# Editing a minibinder against a Leptospiraceae anti-sigma factor antagonist

The binder covered a mostly helical face of an anti-sigma factor antagonist from Leptospiraceae, where valine, isoleucine and leucine side chains lay beside serines and arginines. All structures and binding effects described here were predicted by computation, and none was measured.

Target sequence: MEIKTKKIGKHTLVHLNGRLDITHSDEVEAKLADDVQNGDGDIIINLELISYISSSGIRIFVGMVRELDKQGRKLKLCCITPPVKKVFDVVELLDLFEVFETEQEAVNSLSK

Starting binder, 70 residues: SLEEILKEMKKILKDLLKKKDESDFEKYKKEIRKFARDIIMFKAEFKSRSKETKKLLELVDKVIEYLLSN

This is the structural model for those sequences.
């Protein structure tokens, strides 16, 4: 699993490349844990290069959005691929997230 | 207790998967979908890493795979 992070002001842009199975989902959760716990901006997850998501992948995003919400911060998802969207649709959990078609739209939604 | 709740959820999912070939299964599809969703939401709140809790999400993945095919 490749995980790239970049700051946009106080906010964090995350690019994921690979498969969000149980092992790689735990890796992503661990990589982002400090920003989720101690950061002060929103987090954007770009899913363009994610071809598969398991329930473990959805679980980490649900946990992140809940924790960020307690802090007045947002989790934003963009570029969700068709196979990943189908999994979210089956469990009817997309409505918990701010979802954008493009990365630029997600970036444009960030508050200053 | 949390471990007892997770064990019961695992049993319920296994029983539901065994019923997938029954003629009445279509009427329970909506409940199965909701239960899988609720398990994901539950696991997100309780960050247990026990072997039992990992197996619960593996069963949820089998449910998702079934629902995608049907």
């Amino acid at each position: 699993m490749e995980i790239k992070t970049k700051k946009i002001g106080k906010h964090t842009l995350v690019h994921l490349n690979g498969r969000l199975d149980i092992t790689h989902s735990d890796e992503v959760e661990a990589k982002l844990a400090d920003d989720v716990q101690n950061g002060d901006g929103d987090i954007i997850i770009n899913l363009e290069l994610i071809s598969y998501i398991s329930s473990s992948g959805i679980r980490i995003f649900v946990g992140m959005v809940r924790e960020l919400d307690k802090q007045g911060r947002k989790l934003k998802l963009c570029c969700i691929t068709p196979p990943v969207k189908k999994v979210f649709d089956v469990v009817e959990l997309l409505d918990l997230f701010e979802v954008f078609e493009t990365e630029q739209e997600a970036v444009n939604s960030l508050s200053k | 207790s949390l471990e007892e709740i997770l064990k019961e959820m695992k049993k319920i999912l296994k029983d539901l998967l065994k019923k997938k070939d029954e003629s009445d299964f279509e009427k329970y599809k909506k409940e199965i979908r909701k239960f899988a969703r609720d398990i994901i939401m539950f696991k997100a709140e309780f960050k247990s890493r026990s072997k039992e809790t990992k197996k619960l999400l593996e069963l949820v993945d089998k449910v998702i795979e079934y629902l995608l095919s049907n």

The binder's second and third helices made the main contacts. Its Ile40 lay against target Ser55, Ile58, Arg59, Val91 and Leu93, and its Asp61 hydrogen-bonded to target Ser55. Each step edited the best design so far and was compared with it.

## Step 1: Position 47

The edit was arginine in place of Lys47, a binder loop residue that grazed target Glu29. Predicted binding was essentially unchanged, and the starting design stayed. Arg47 formed a salt bridge with Glu29 but also sat near the target's positive Arg59, so attraction and repulsion may have cancelled.

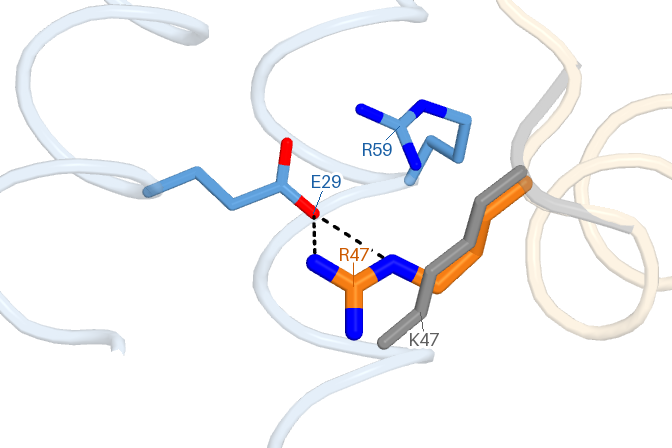
Arginine in place of Lys47 near target Glu29 and Arg59, with the old side chain gray, the new one orange and target residues blue. Here and below, any dashes link polar atoms that lie close in one sampled model; the text counts only contacts that most of the models share.

## Step 2: Positions 44 and 57

Leucine went in place of Ala44, which packed against target Val62, and valine in place of Leu57, which had a backbone hydrogen bond to target Ser55. The pair reduced predicted binding and was dropped. Leu44 found no stable partner, Val57 lay against target Ile22, and binder Ile64 lost target Val90. Leucine may have been too bulky for the alanine's spot, though either edit could have been responsible.

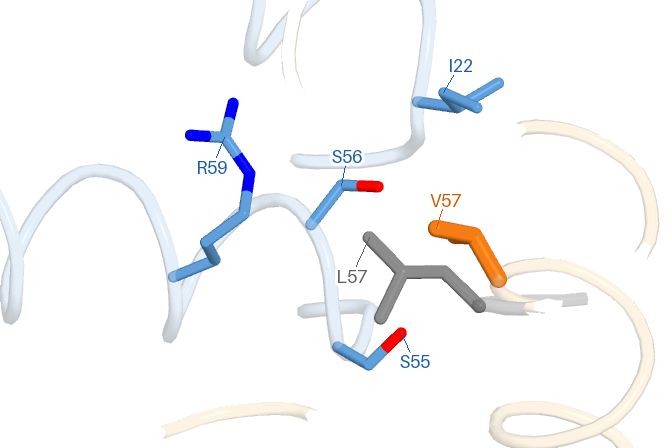
Valine in place of Leu57, with target Ile22, Ser55, Ser56 and Arg59.

## Step 3: Position 48

This step put asparagine in place of Ser48, a loop residue with no consistent target contact. Predicted binding improved, and Asn48 was carried forward.

Asn48 itself only brushed target Arg59, but its neighbors rearranged. Binder Phe46 settled against target Glu29 and Ala33, while binder Glu45 traded its salt bridge with target Arg66 for a backbone hydrogen bond to Arg59. Binder Lys43 drew away from that arginine's like charge. The benefit probably came indirectly, through the shape of the loop.

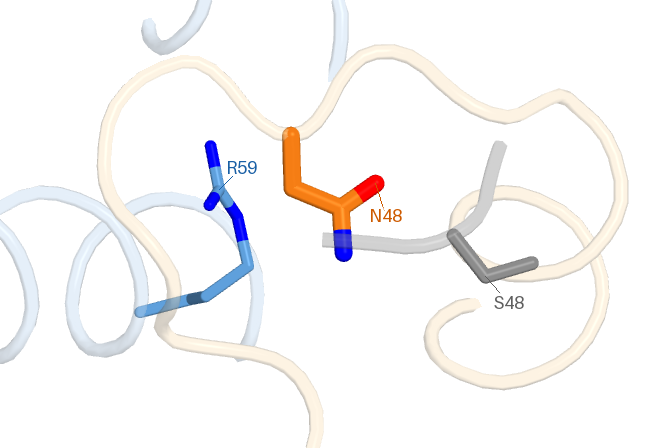
Asparagine in place of Ser48 beside target Arg59, with the old binder laid onto the new pose.

## Step 4: Positions 47 and 58

Proline went in place of Lys47, which now had a backbone hydrogen bond to target Glu29, and serine in place of Glu58, which rested on target Ile22. Predicted binding was reduced, so neither was kept. Pro47 only skimmed target Arg59, Ser58 had no steady contact, and binder Phe46 left target Glu29 and Ala33. Proline restricts the backbone and lacks an amide hydrogen, which may have upset the loop, although the shorter serine could also have contributed.

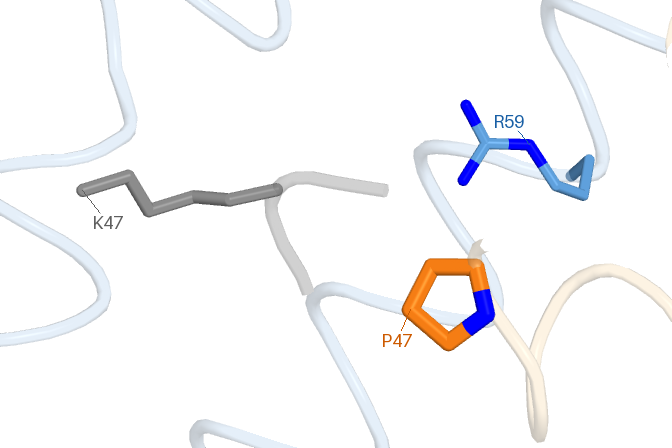
Proline in place of Lys47 near target Arg59, with the old binder superimposed on the new pose.

## Step 5: Positions 37 and 45

The edits were glutamine in place of Arg37 and aspartate in place of Glu45. Arg37 had packed on target Val91 and Leu93 and hydrogen-bonded to the backbone of target Glu92, while Glu45 had its backbone bond to target Arg59. Together they reduced predicted binding and were discarded. Asp45 kept its bond, and Gln37 still touched Leu93 but bonded to the Val91 backbone instead. Losing arginine's reach and positive charge near Glu92 was a plausible cost.

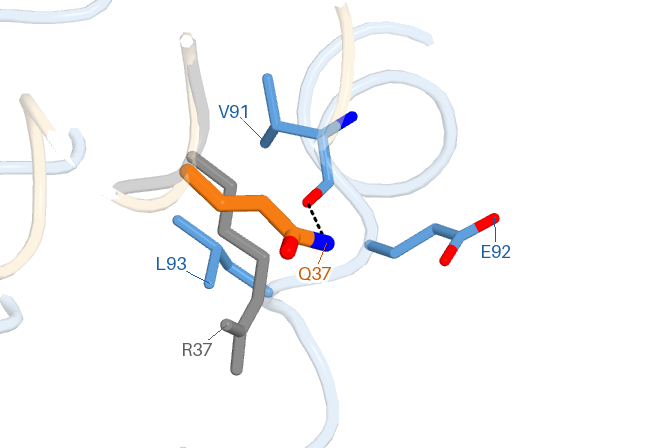
Glutamine in place of Arg37, with target Val91, Glu92 and Leu93.

## Step 6: Positions 48 and 64

Here lysine went in place of Asn48, at the edge of target Arg59, and glutamate in place of Ile64, which packed on target Val87, Val90 and Val91. Predicted binding was sharply reduced, and the Asn48 design stayed. No reliable bound arrangement emerged. Burying a carboxylate among three valines would be costly, and lysine could have repelled Arg59, so both edits were suspect.

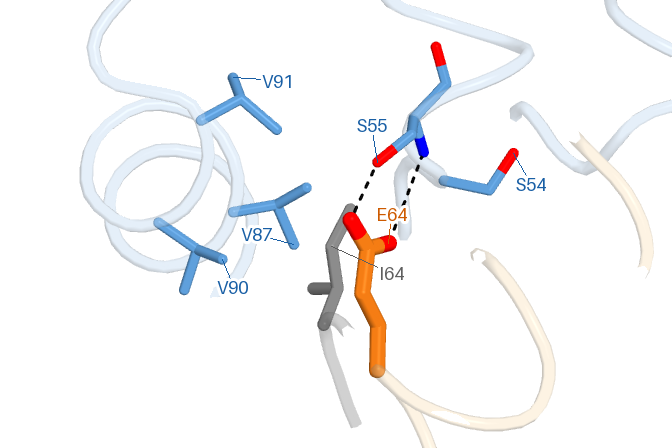
Glutamate in place of Ile64, with target Ser54, Ser55, Val87, Val90 and Val91.

## Step 7: Positions 33 and 41

Methionine went in place of Arg33, which touched target Val90 and Glu92 and hydrogen-bonded to the Val90 backbone. Leucine went in place of Met41, which contacted target Val62, Leu93 and Leu96 and had a backbone bond to target Arg66. The result was a large reduction in predicted binding, and both were dropped.

Met33 retained only the packing on Val90. Leu41 kept Leu93 and the Arg66 bond but missed Val62 and Leu96. Lost polar contact and shorter hydrophobic reach may both have mattered.

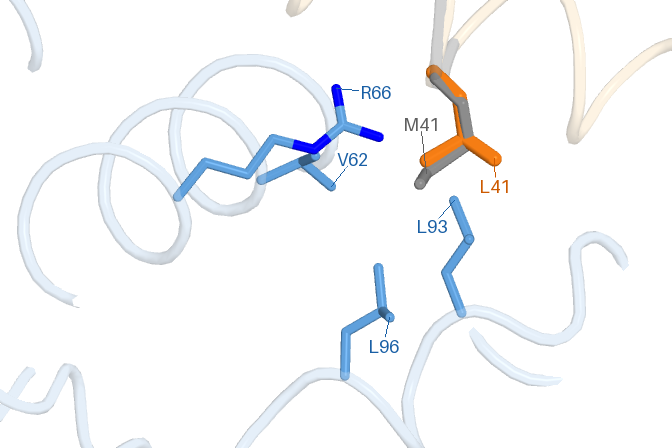
Leucine in place of Met41, with target Val62, Arg66, Leu93 and Leu96.

## Step 8: Positions 37 and 68

This step tried tryptophan in place of Arg37, which lay along target Val91, Glu92 and Leu93, and arginine in place of Leu68, which packed on target Lys86 and Val90. Predicted binding was greatly reduced, and the variant was set aside. Its position on the target was uncertain. The rigid ring may not have fitted where a flexible arginine had, and Arg68 would have brought a like charge toward Lys86.

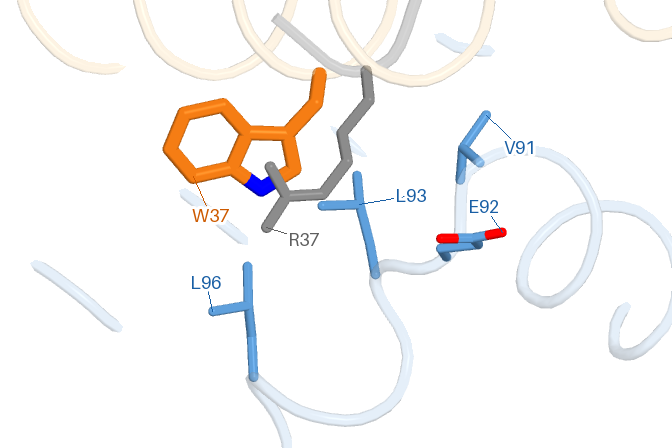
Tryptophan in place of Arg37, with target Val91, Glu92, Leu93 and Leu96.

## Step 9: Positions 36 and 53

Aspartate went in place of Ala36, which lightly touched target Val91, and alanine in place of Thr53, which lightly touched target Arg59. These edits strongly reduced predicted binding and were not retained. No dependable complex was modelled, and such faint original contacts explained little. Aspartate may have been unwelcome beside a hydrophobic patch, or may have weakened the binder's helix.

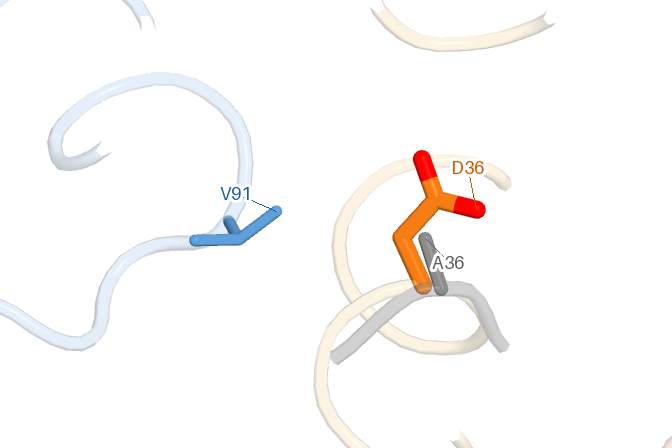
Aspartate in place of Ala36, with target Val91.

## Step 10: Positions 43 and 46

The edits were histidine in place of Lys43, which grazed target Arg59, and tyrosine in place of Phe46. That phenylalanine had nestled among target Glu29, Ala33, Val36, Gln37, Gly63, Met64 and Glu67. Predicted binding was reduced, leaving the best design so far as it was. His43 packed on Arg59, but Tyr46 made no lasting contact. The added hydroxyl may not have suited the pocket, though tyrosine was never tried alone.

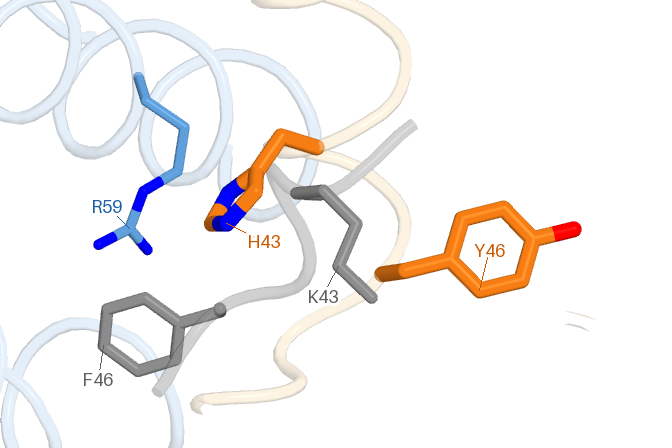
Tyrosine in place of Phe46 and histidine in place of Lys43 near target Arg59, with the old binder laid onto the new pose.

## Step 11: Positions 44 and 67

Histidine went in place of Ala44, against target Val62, and tyrosine in place of Leu67, against target Val90. With predicted binding reduced, neither went forward. Tyr67 kept its valine contact, but His44 lost Val62 and only brushed target Arg59, and binder Phe46 left target Glu29 and Ala33. As in step 2, a larger residue at 44 seemed to fit poorly, although it again had a companion edit.

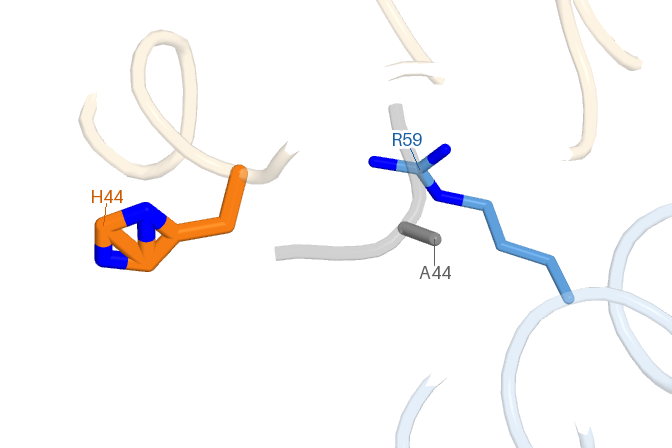
Histidine in place of Ala44 near target Arg59, with the old binder superimposed on the new pose.

## Step 12: Position 67

The single edit was glutamine in place of Leu67, which packed on target Val90. It reduced predicted binding substantially and was dropped. Gln67 still touched Val90, but a polar amide was probably a poor substitute for leucine against that nonpolar side chain. Farther away, binder Arg33 lost target Glu92, and new salt bridges from binder Glu45 and Arg49 to target Arg66 and Asp26 evidently did not compensate.

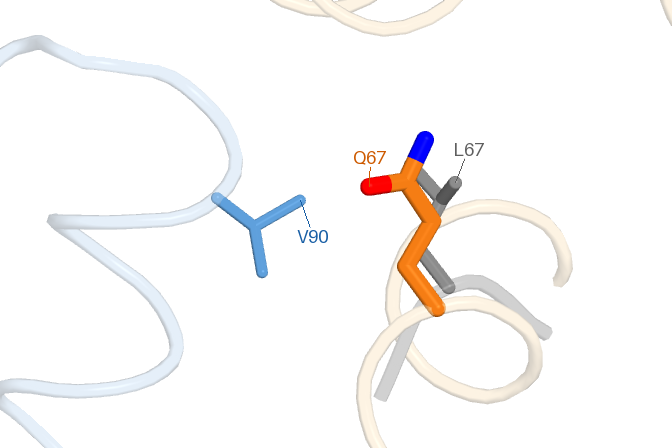
Glutamine in place of Leu67, with target Val90.

## Step 13: Positions 43 and 44

Arginine went in place of Lys43, at the fringe of target Arg59, and aspartate in place of Ala44, on target Val62. Predicted binding was reduced, and the pair was discarded. Arg43 lay against the like charge of target Arg66, while Asp44 left Val62 and barely reached Arg59. Charge repulsion and the lost nonpolar contact were both plausible causes.

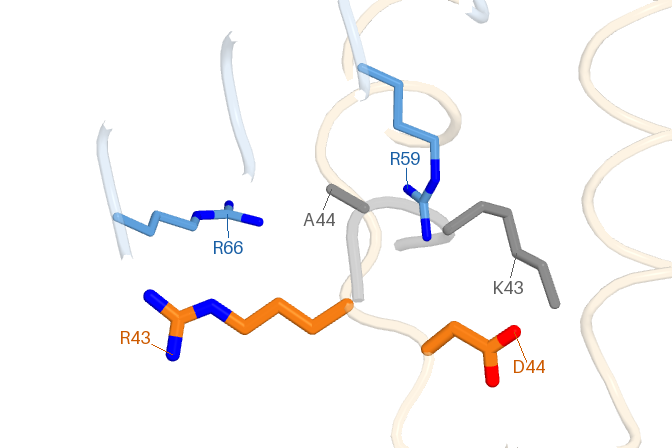
Aspartate in place of Ala44 and arginine in place of Lys43 near target Arg59 and Arg66, with the old binder laid onto the new pose.

## Step 14: Position 41

This step put isoleucine in place of Met41, which contacted target Val62, Leu93, Leu96 and Arg66. The edit reduced predicted binding, and the Asn48 design remained the best so far. Ile41 held only Leu93. Binder Phe46 left target Glu29 and Ala33, and binder Lys43 moved back against target Arg59. The shorter, branched side chain may have shifted the helix end and brought those positive charges together.

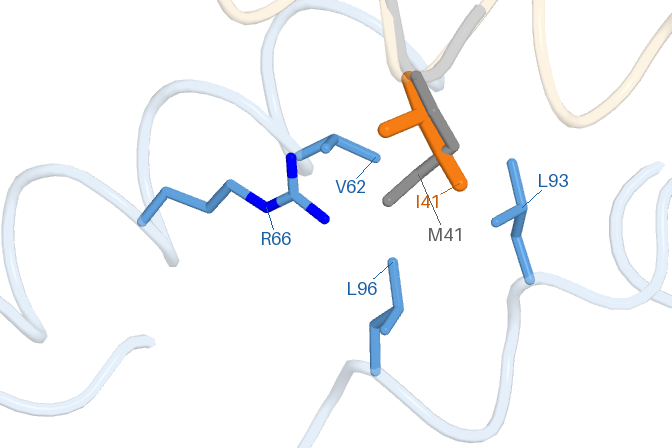
Isoleucine in place of Met41, with target Val62, Arg66, Leu93 and Leu96.

## Step 15: Position 60

The edit was isoleucine in place of Val60, which rested on target Ser55. Predicted binding was heavily reduced, so valine stayed. Ile60 still touched Ser55, while binder Glu45 and Phe46 rearranged much as in step 14. The extra carbon may have crowded a tight spot, but the contacts did not explain the size of the loss.

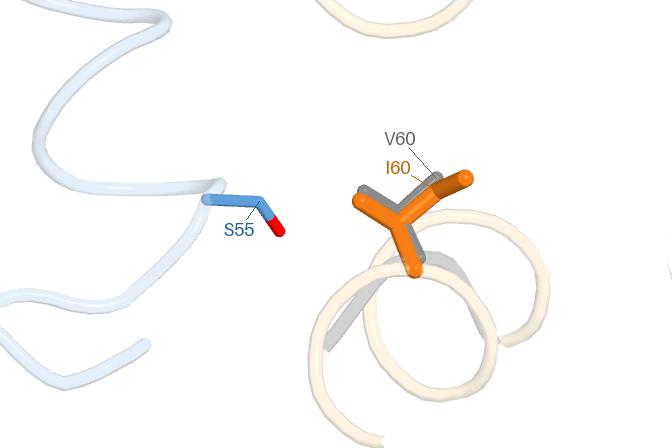
Isoleucine in place of Val60, with target Ser55.

## Step 16: Position 37

Aspartate went in place of Arg37, which packed on target Val91 and Leu93 and bonded to the backbone of target Glu92. This brought a large reduction in predicted binding and was not kept. The binder could no longer be placed with confidence. Aspartate was probably too short to cover the hydrophobic residues, could not donate the hydrogen bond, and put negative charge near Glu92.

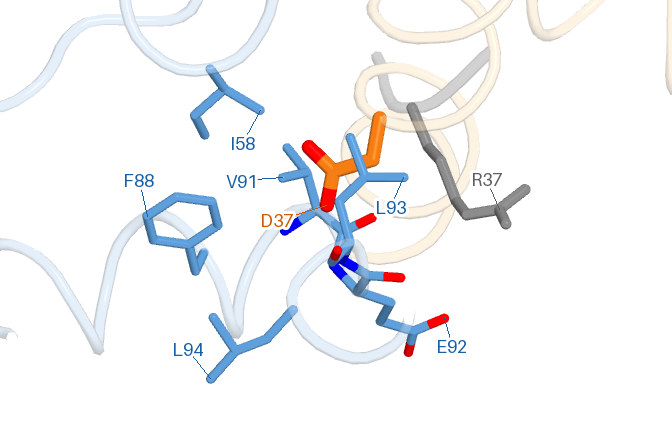
Aspartate in place of Arg37, laid onto the earlier design's pose, with target Ile58, Phe88, Val91, Glu92, Leu93 and Leu94.

## Step 17: Positions 41 and 43

Isoleucine went in place of Met41, which contacted target Val62, Leu93, Leu96 and Arg66, and leucine in place of Lys43, which grazed target Arg59. Predicted binding improved, and both edits were kept.

Ile41 touched Leu93 and had the backbone bond to Arg66. Leu43 packed on Arg59, and both it and binder Asn48 made backbone hydrogen bonds to that arginine. Binder Phe46 left target Glu29 and Ala33, while binder Glu45 and Arg49 formed salt bridges with target Arg66 and Asp26.

Since Ile41 alone had reduced predicted binding in step 14, Leu43 made the difference in this background, probably by packing against Arg59 without repelling it. Leucine was never tested with Met41 retained.

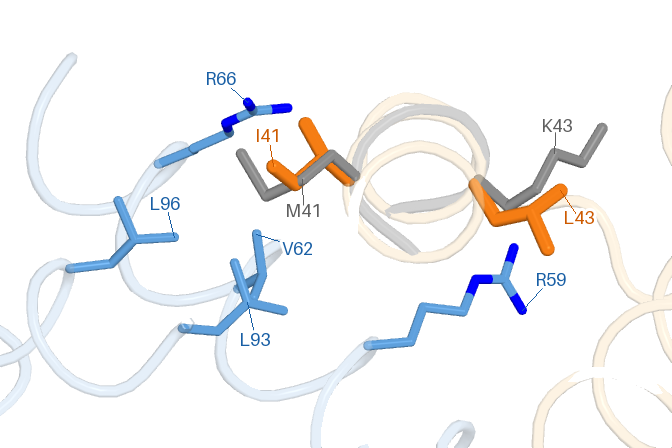
Isoleucine in place of Met41 and leucine in place of Lys43, with target Arg59, Val62, Arg66, Leu93 and Leu96.

## The best design and what the predictions favored

The best design overall carried Ile41, Leu43 and Asn48. Its interface was confidently modelled, and its predicted binding was greatly improved over the start.

Final binder: SLEEILKEMKKILKDLLKKKDESDFEKYKKEIRKFARDIIIFLAEFKNRSKETKKLLELVDKVIEYLLSN

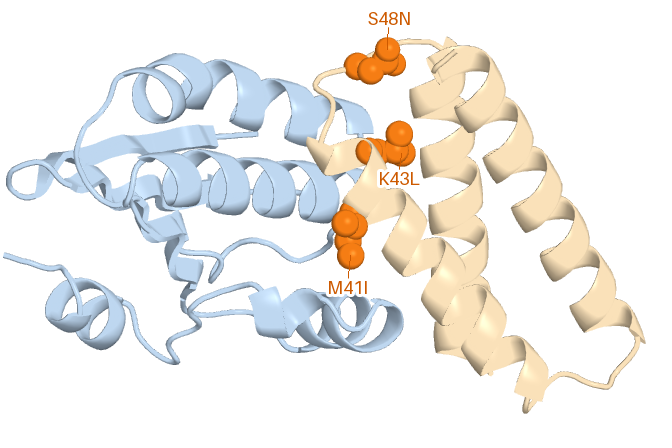
The whole final complex, with the target pale blue, the binder pale orange and the side chains that differ from the start as orange spheres.

The predictions favored nonpolar cover for the target's hydrophobic patch, with binder Ile40 on Ile58, Val91 and Leu93, and binder Ile64, Leu67 and Leu68 around Val90. At the patch's edge, they favored long, positive arginines at binder positions 33 and 37, near target Glu92. Small binder residues suited two other spots, Ala44 against target Val62 and Val60 against target Ser55, where binder Asp61 supplied hydrogen bonds but was never varied.

Around target Arg59, the preferred arrangement was uncharged Leu43, paired with Ile41, and Asn48 in the binder's loop, with backbone hydrogen bonds to the arginine. Complementary charges flanked it, binder Glu45 meeting target Arg66 and binder Arg49 meeting target Asp26 and Glu29.

The clearest things to avoid, each tested alone, were aspartate at binder position 37, glutamine at 67 and isoleucine at 60. Paired edits also argued, less firmly, against bulk at 44, negative charge facing the target's valines, and positive charge beside its Arg59, Arg66 or Lys86.